# Nanobody mutations at the surface of a Streptomyces nucleotidyltransferase domain protein

The target is a nucleotidyltransferase domain-containing protein from an unclassified Streptomyces.

Target sequence: MIRNVRIPSWLSSLLREAIFDFLGSTHCVEIFFFGSITRTAADQNGDVDILVIYEEGALKLAHAFCSHLRSLTTHPPLDVIALSRQEERETSFVAIVGAKRFWPPP

Starting nanobody, numbered sequentially: QVQLQESGGGLVQAGGSLRLSCAASGTIIRYYVFGWYRQAPGKERELVAGITKDGETHYADSVKSRFTISRDNAKNTVYLQMNSLKPEDTAVYYCAALRLRGPAQFYWGQGTQVTVSS

A model of the two together, with the target as the first chain:
């Protein structure tokens, strides 16, 4: 059982609003956090590493969504990486970085 | 163009140790995540160990506590220390890098053979 990711509530709210606004109820992406934010309380000045995994038919939507996420804040910057389901299968990137799921919720 | 070259493989008796190196050229590895993967004959490639840009490490259960991944950014090199080797560790070992800034890009090394005899 994976416990919830410990991220600031302002960031969680910002991302949930972006998801509803941009994706609606579509379940074509998964969103994870990785890097320093997953290990300790986030410094508001530190970068936030986000992984978006998208289904093969959702490439254009996923890339547009990732561009939207990158525009949400400059302090802290959101470093957004997008991988297809196949790329994740080939690399096991979630495992390699210890990424923690944010969306869909556990 | 990023190029990765593995070295340090070879033949070793069970219980022995090897240290693999992954030398990177064409870039500075500061903003890369690295993984060591292995592929035994007739099997799919599997993740063995990973290391983030910040030095956080993650391991497959089958190698946890026996293998240690590390990075030396000054030497532009990633290492895999393999202790207490078992015959089932026999495989070609590959280093791979993922760039975290700009478009995601994966780079793979050519592989180095590790053979563990009984």
């Amino acid at each position: 059982m994976i416990r919830n990711v410990r991220i600031p509530s302002w960031l969680s709210s910002l991302l949930r609003e972006a998801i509803f606004d941009f994706l609606g109820s579509t379940h074509c992406v998964e969103i994870f956090f990785f890097g320093s934010i997953t290990r300790t309380a986030a410094d508001q000045n530190g970068d936030v590493d986000i992984l978006v995994i998208y289904e093969e038919g959702a490439l254009k939507l996923a890339h547009a969504f990732c561009s939207h996420l990158r525009s949400l804040t400059t302090h802290p910057p959101l470093d957004v990486i997008a991988l297809s389901r196949q790329e994740e299968r080939e690399t096991s990137f979630v495992a390699i970085v210890g990424a923690k799921r944010f969306w869909p919720p556990p | 163009q990023v190029q990765l070259q593995e070295s340090g493989g070879g033949l070793v008796q069970a219980g022995g140790s090897l240290r693999l190196s992954c030398a990177a050229s064409g870039t500075i590895i500061r903003y890369y995540v690295f993984g060591w993967y292995r592929q035994a004959p007739g099997k799919e490639r599997e993740l063995v160990a990973g290391i983030t840009k910040d030095g956080e490490t993650h391991y497959a259960d089958s190698v946890k506590s026996r293998f240690t991944i590390s990075r030396d950014n000054a030497k532009n090199t990633v290492y895999l220390q393999m202790n207490s080797l078992k015959p089932e560790d026999t495989a070609v070992y590959y280093c791979a890098a993922l760039r975290l800034r700009g478009p995601a890009q994966f780079y793979w090394g050519q592989g180095t053979q590790v053979t563990v005899s009984s």

All structures, and all calls on whether binding rose, fell or held, were computed rather than measured.

## CDR3 and the target's hydrophobic surface

The first mutant put G50W, L98V and L100Q into the starting nanobody, the initial working design. Binder G50 had grazed target I96, L98 had rested on target F93, and L100 on target F34 and I81. The way I saw it, this was a large predicted loss for binding. No reliable pose emerged, perhaps because tryptophan could not fit where glycine had, and the mutant was dropped.

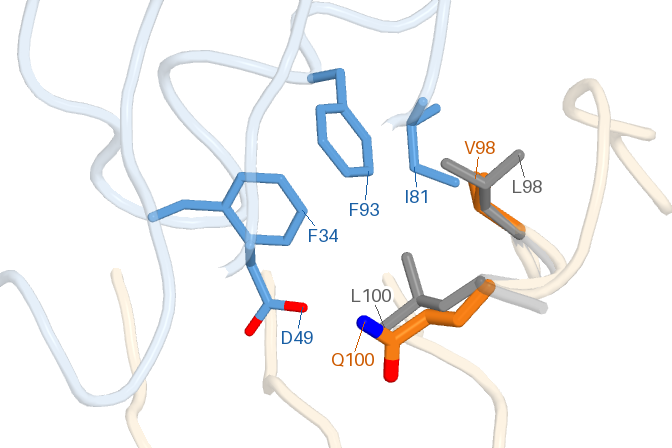
L100Q and L98V laid onto the earlier pose near target F34, I81 and F93, with old side chains gray, new ones orange and target residues blue. Dashes in these pictures mark polar contacts in a single prediction; a bond that most other predictions lack is treated as absent in the text.

L100Q came next with A104V and F106I. Binder A104 had only skimmed target I81, A82 and L83, while F106 had leaned on L83 and T91. The predicted effect was favorable, and this became the working design. Q100 kept the leucine's partners, V104 packed on I81 and L83 and made a backbone hydrogen bond with A82, and I106 sat against E87 and T91. A snugger fit along the target's strand probably helped, though no single mutation could be credited.

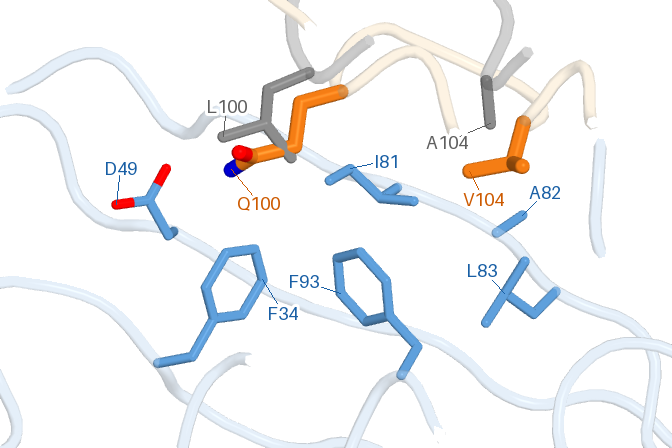
L100Q and A104V beside target F34, I81, A82 and L83.

T52G, L98M and I106M changed binder residues that had touched target V97, T91/F93 and E87/T91, respectively. This variant's predicted engagement with the target faded sharply, so it was set aside. Both methionines kept the old partners, but G52 had no steady contact. Losing the cover over V97 may have hurt, as may the methionines' flexibility.

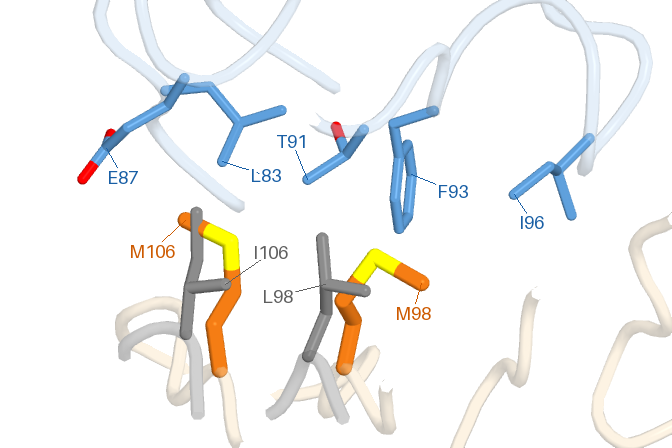
I106M and L98M near target E87, T91 and F93.

## The face over target I96

F34H, G35S and G50R replaced binder residues that had each just brushed target I96. Bottom line: much poorer predicted binding, and nothing kept. There was no trustworthy pose to inspect. Binder position 34 usually points into a nanobody's core, so histidine might have disturbed the fold, and arginine at 50 might have crowded the interface.

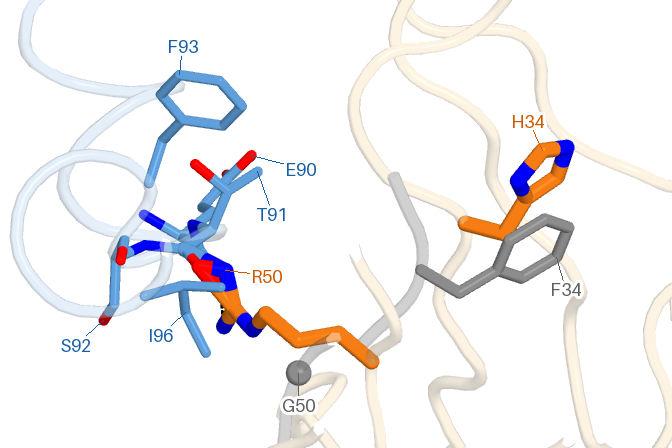
Binder G50R and F34H near target S92, F93 and I96.

Another mutant combined G50N, beside target I96, with Q100E and I106T, whose old side chains had met target F34/I81 and E87/T91. I read the prediction as a heavy loss for binding, and the working design stood. The pose was unreliable. All three mutations added polarity or charge near nonpolar surface, where shedding water would presumably be costly.

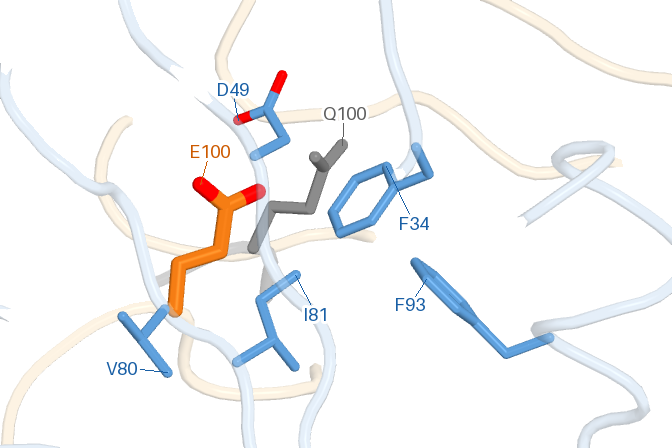
Q100E near target F34, D49 and I81.

H58N, Q100P and I106F followed. Binder H58 had packed on target A95 and I96 and hydrogen-bonded to the A95 backbone, while Q100 and I106 had covered F34/I81 and E87/T91. The computed effect was unfavorable, and the mutations were discarded. N58 bonded to the I96 backbone but lost the packing, P100 only grazed I81 and F93, and F106 retained just T91. Thinner packing seemed the likely cause.

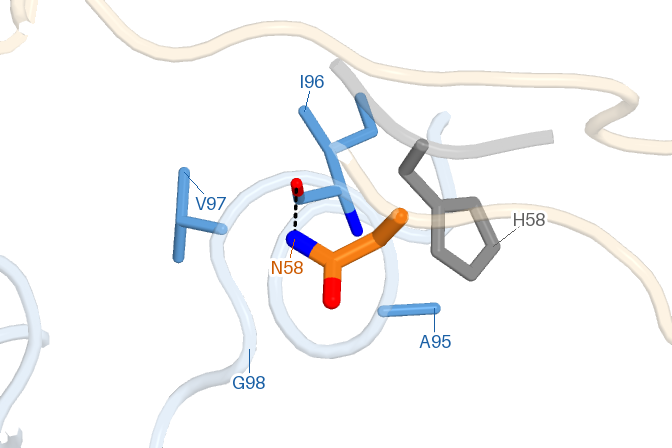
H58N beside target A95, I96 and V97.

G50P, again next to target I96, was paired with G102F and V104I. Binder G102 had formed backbone hydrogen bonds with target V80 and A82, and V104 had bonded to A82 and packed on I81 and L83. Predicted engagement fell steeply, and the mutant was dropped. Without a dependable pose I could only suspect that proline, which lacks a backbone NH, distorted the binder's strand.

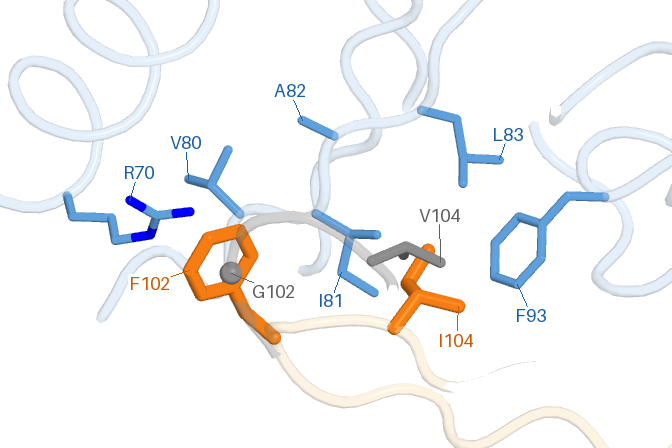
G102F and V104I near target V80, I81, A82 and L83.

Then came G50M, E56W and V104R. Besides G50 by target I96 and V104 on the I81–L83 strand, this replaced binder E56, which had formed a salt bridge with target R39. Bottom line from the modelling: far poorer binding, so none was kept. No credible pose resulted. Tryptophan could not supply that salt bridge, and arginine probably suited the greasy strand badly.

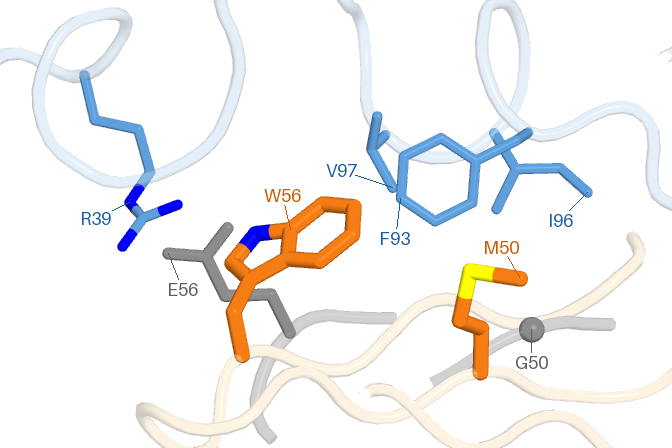
E56W and G50M near target R39, I96 and V97.

## The target's strand and the rim around T91

I51M and G102L altered a binder residue that had skimmed target I96 and the glycine bonded to target V80 and A82. To my eye, the prediction was a loss for binding, and the working design stayed. M51 still hardly touched I96, while L102 packed on target L59 and H63 and lacked the backbone bonds. The CDR3 tip had apparently shifted, and its new packing did not seem to compensate.

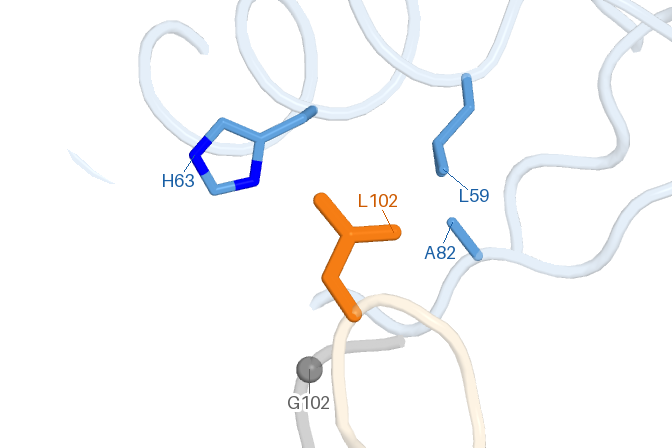
G102L near target L59, H63 and A82, with the old binder laid onto the new pose.

I51L and V104I were conservative swaps at the binder's light contact with target I96 and its grip on I81, A82 and L83. Predicted effect: essentially none, and they were not carried forward. L51 stayed marginal, and I104 kept the A82 bond and L83 while trading I81 for F93. One hydrophobic contact seemingly stood in for another.

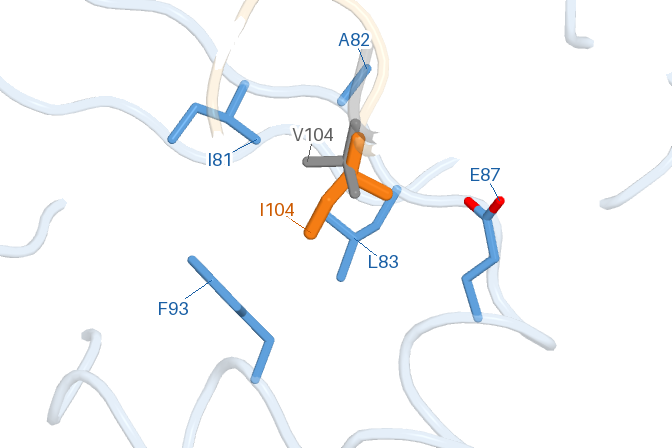
V104I beside target I81, A82, L83 and F93.

T52M and I106Q replaced the binder side chains on target V97 and E87/T91. Modelled engagement weakened greatly, and both were dropped. M52 reached target F34 and G35 as well as V97, and Q106 hydrogen-bonded to E90 but left E87. Binder H58 also lost its hold on A95. The new contacts may have come at the price of overall fit.

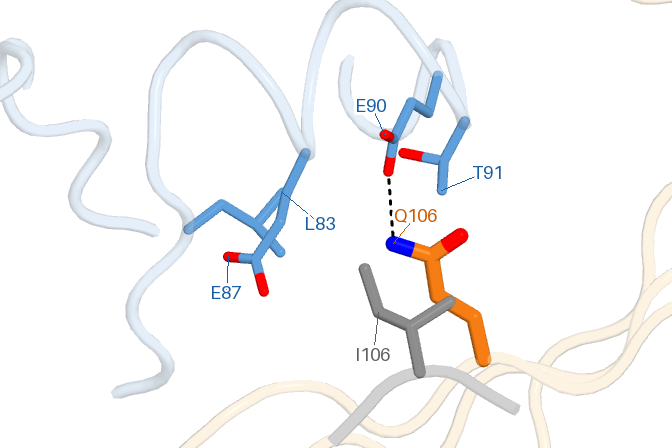
I106Q near target E87, E90 and T91.

Next were binder F34Y and I51R, both at glancing contacts with target I96, and L98H, where leucine had covered T91 and F93. Bottom line: predicted binding was much poorer, and the working design stood. H98 kept both partners, R51 barely met I96 and Y34 had no steady contact, so contacts explained little. Polar groups in normally sheltered positions may have been the problem.

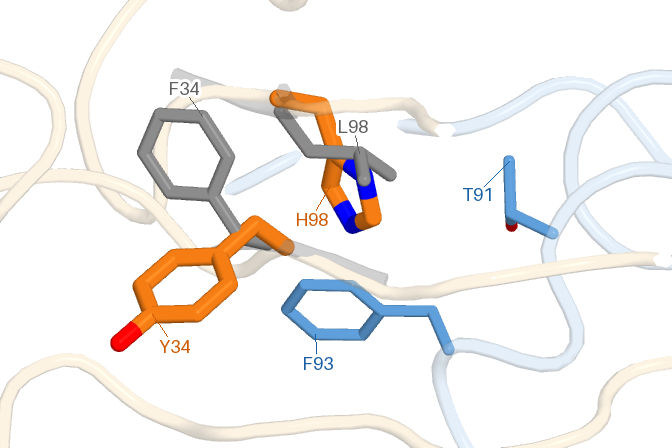
Binder L98H and F34Y with target T91 and F93.

G50D and I106L revisited the binder positions by target I96 and E87/T91. As I saw it, this was another large predicted loss, and it was discarded. The pose was unreliable. Burying aspartate against I96 looked more suspect than exchanging isoleucine for leucine, although neither was tested alone.

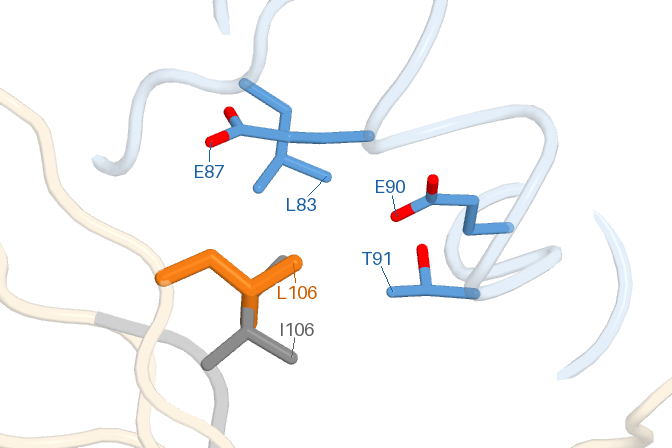
I106L near target L83, E87 and T91.

## CDR2, CDR1 and the CDR3 tip

K53P, H58K and L98I came together. Binder K53 had no steady contact in the working design, H58 had bonded to target A95 and packed on A95 and I96, and L98 had covered T91 and F93. The computed effect was favorable, making this the working design. P53 stayed clear of the target, K58 kept the packing without the hydrogen bond, and I98 kept both partners. Binder D54 formed a salt bridge with target R39, perhaps because proline steadied CDR2.

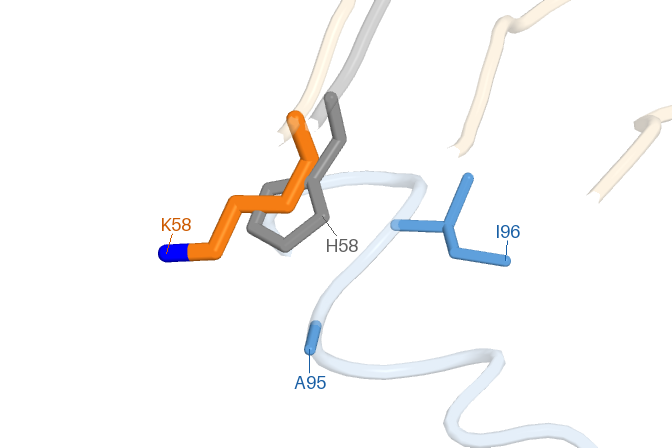
H58K beside target A95 and I96.

V33F and V104P changed binder valines that had sat on target F93/I96/V97 and I81/L83. Predicted engagement dropped sharply, and neither was kept. F33 gained target F34 and I81 but lost I96, P104 moved to H63 and A82, and binder T52 lost V97. The larger ring may have pushed the surfaces out of register, or proline may have bent CDR3.

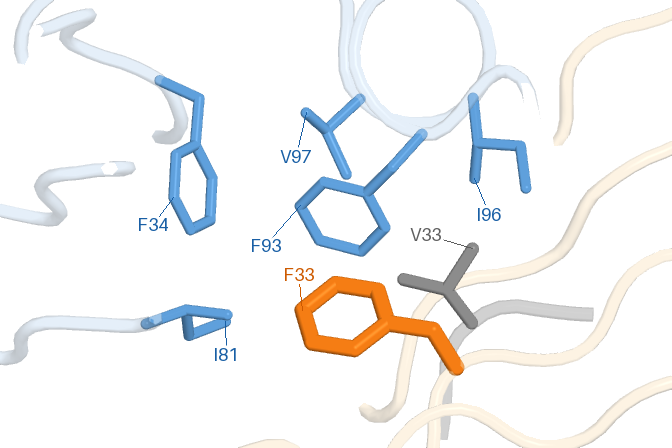
V33F among target F34, I81, F93, I96 and V97.

G50F, I98D and I106Y replaced the binder residues by target I96, T91/F93 and E87/T91. Bottom line: far poorer modelled binding, so the working design stayed. No convincing pose emerged. Rings at 50 and 106 could have clashed, and aspartate would have been a poor partner for F93.

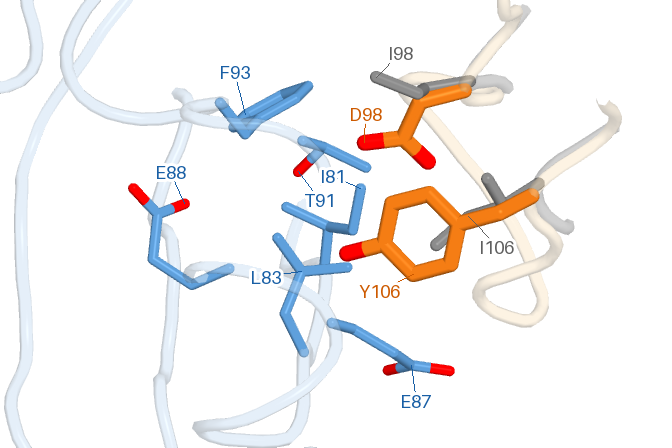
I106Y and I98D laid onto the earlier pose near target E87, T91 and F93.

Y31N and G102R changed binder residues that had no steady target contact in the current working design. I took the prediction as a gain for binding, and both were carried forward. N31 stayed away from the target, while R102 packed on target R70 despite their like charges. Arginines can stack through their flat guanidinium groups, which might explain it, but Y31N could also have contributed.

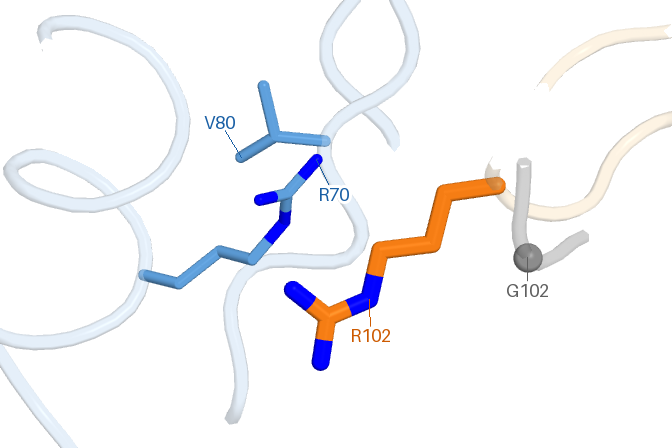
G102R beside target R70 and V80.

G35V, I51H and R102Q altered the binder's light contacts with target I96 and the arginine lying on R70. The predicted effect was strongly unfavorable, and the mutant was dropped. V35 packed on I96, H51 had no steady contact, and Q102 only brushed R70 and V80–A82. Binder V33, L47 and W108 lost target I96, S92 and E90, respectively, suggesting that valine had wedged the surfaces apart.

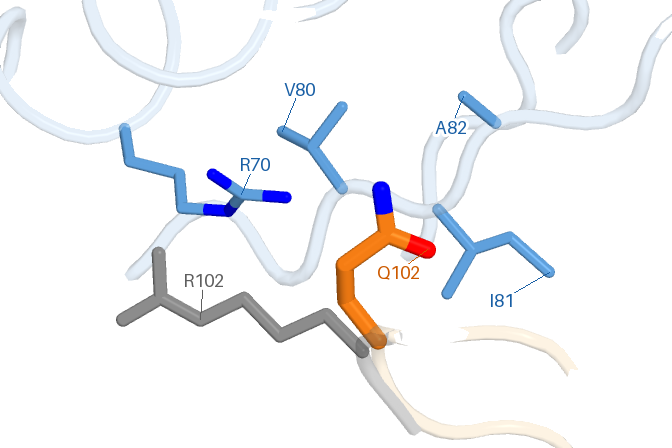
R102Q near target R70, V80, I81 and A82.

## What this target wants

The best design carried Y31N, K53P, H58K, L98I, L100Q, G102R, A104V and F106I. Its modelled interface was confident, and its predicted binding was far better than the starting nanobody's.

Final sequence: QVQLQESGGGLVQAGGSLRLSCAASGTIIRNYVFGWYRQAPGKERELVAGITPDGETKYADSVKSRFTISRDNAKNTVYLQMNSLKPEDTAVYYCAAIRQRRPVQIYWGQGTQVTVSS

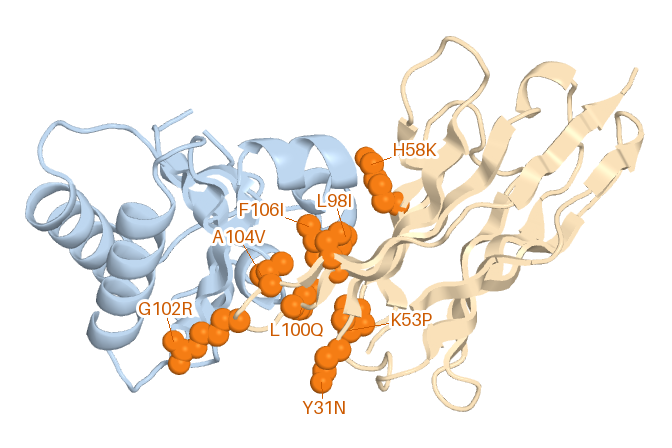
The final complex, with the target pale blue, the binder pale orange and side chains that differ from the start as orange spheres.

The predictions favored compact, mostly nonpolar cover for target F93, I96 and V97, supplied by binder V33, L47, T52 and I98, with Q100 and K58 adding packing. They also favored branched aliphatic residues in CDR3: valine or isoleucine at 104 by the I81–L83 strand, and isoleucine at 106 on E87 and T91. Around the edge, binder Y37 hydrogen-bonded to the T91 backbone, W108 packed on E90, acidic D54 paired with R39, and R102 lay against R70.

The clearest thing to avoid was replacing binder G50. Every mutant that did so lost its pose, which suggested that target I96 left no room there, although other mutations always came along. Mutants with extra bulk at binder 33 or 35, glycine or methionine at 52, polar residues at 98 or 106, or proline at 100 or 104 were also predicted to bind less well, with the same caveat.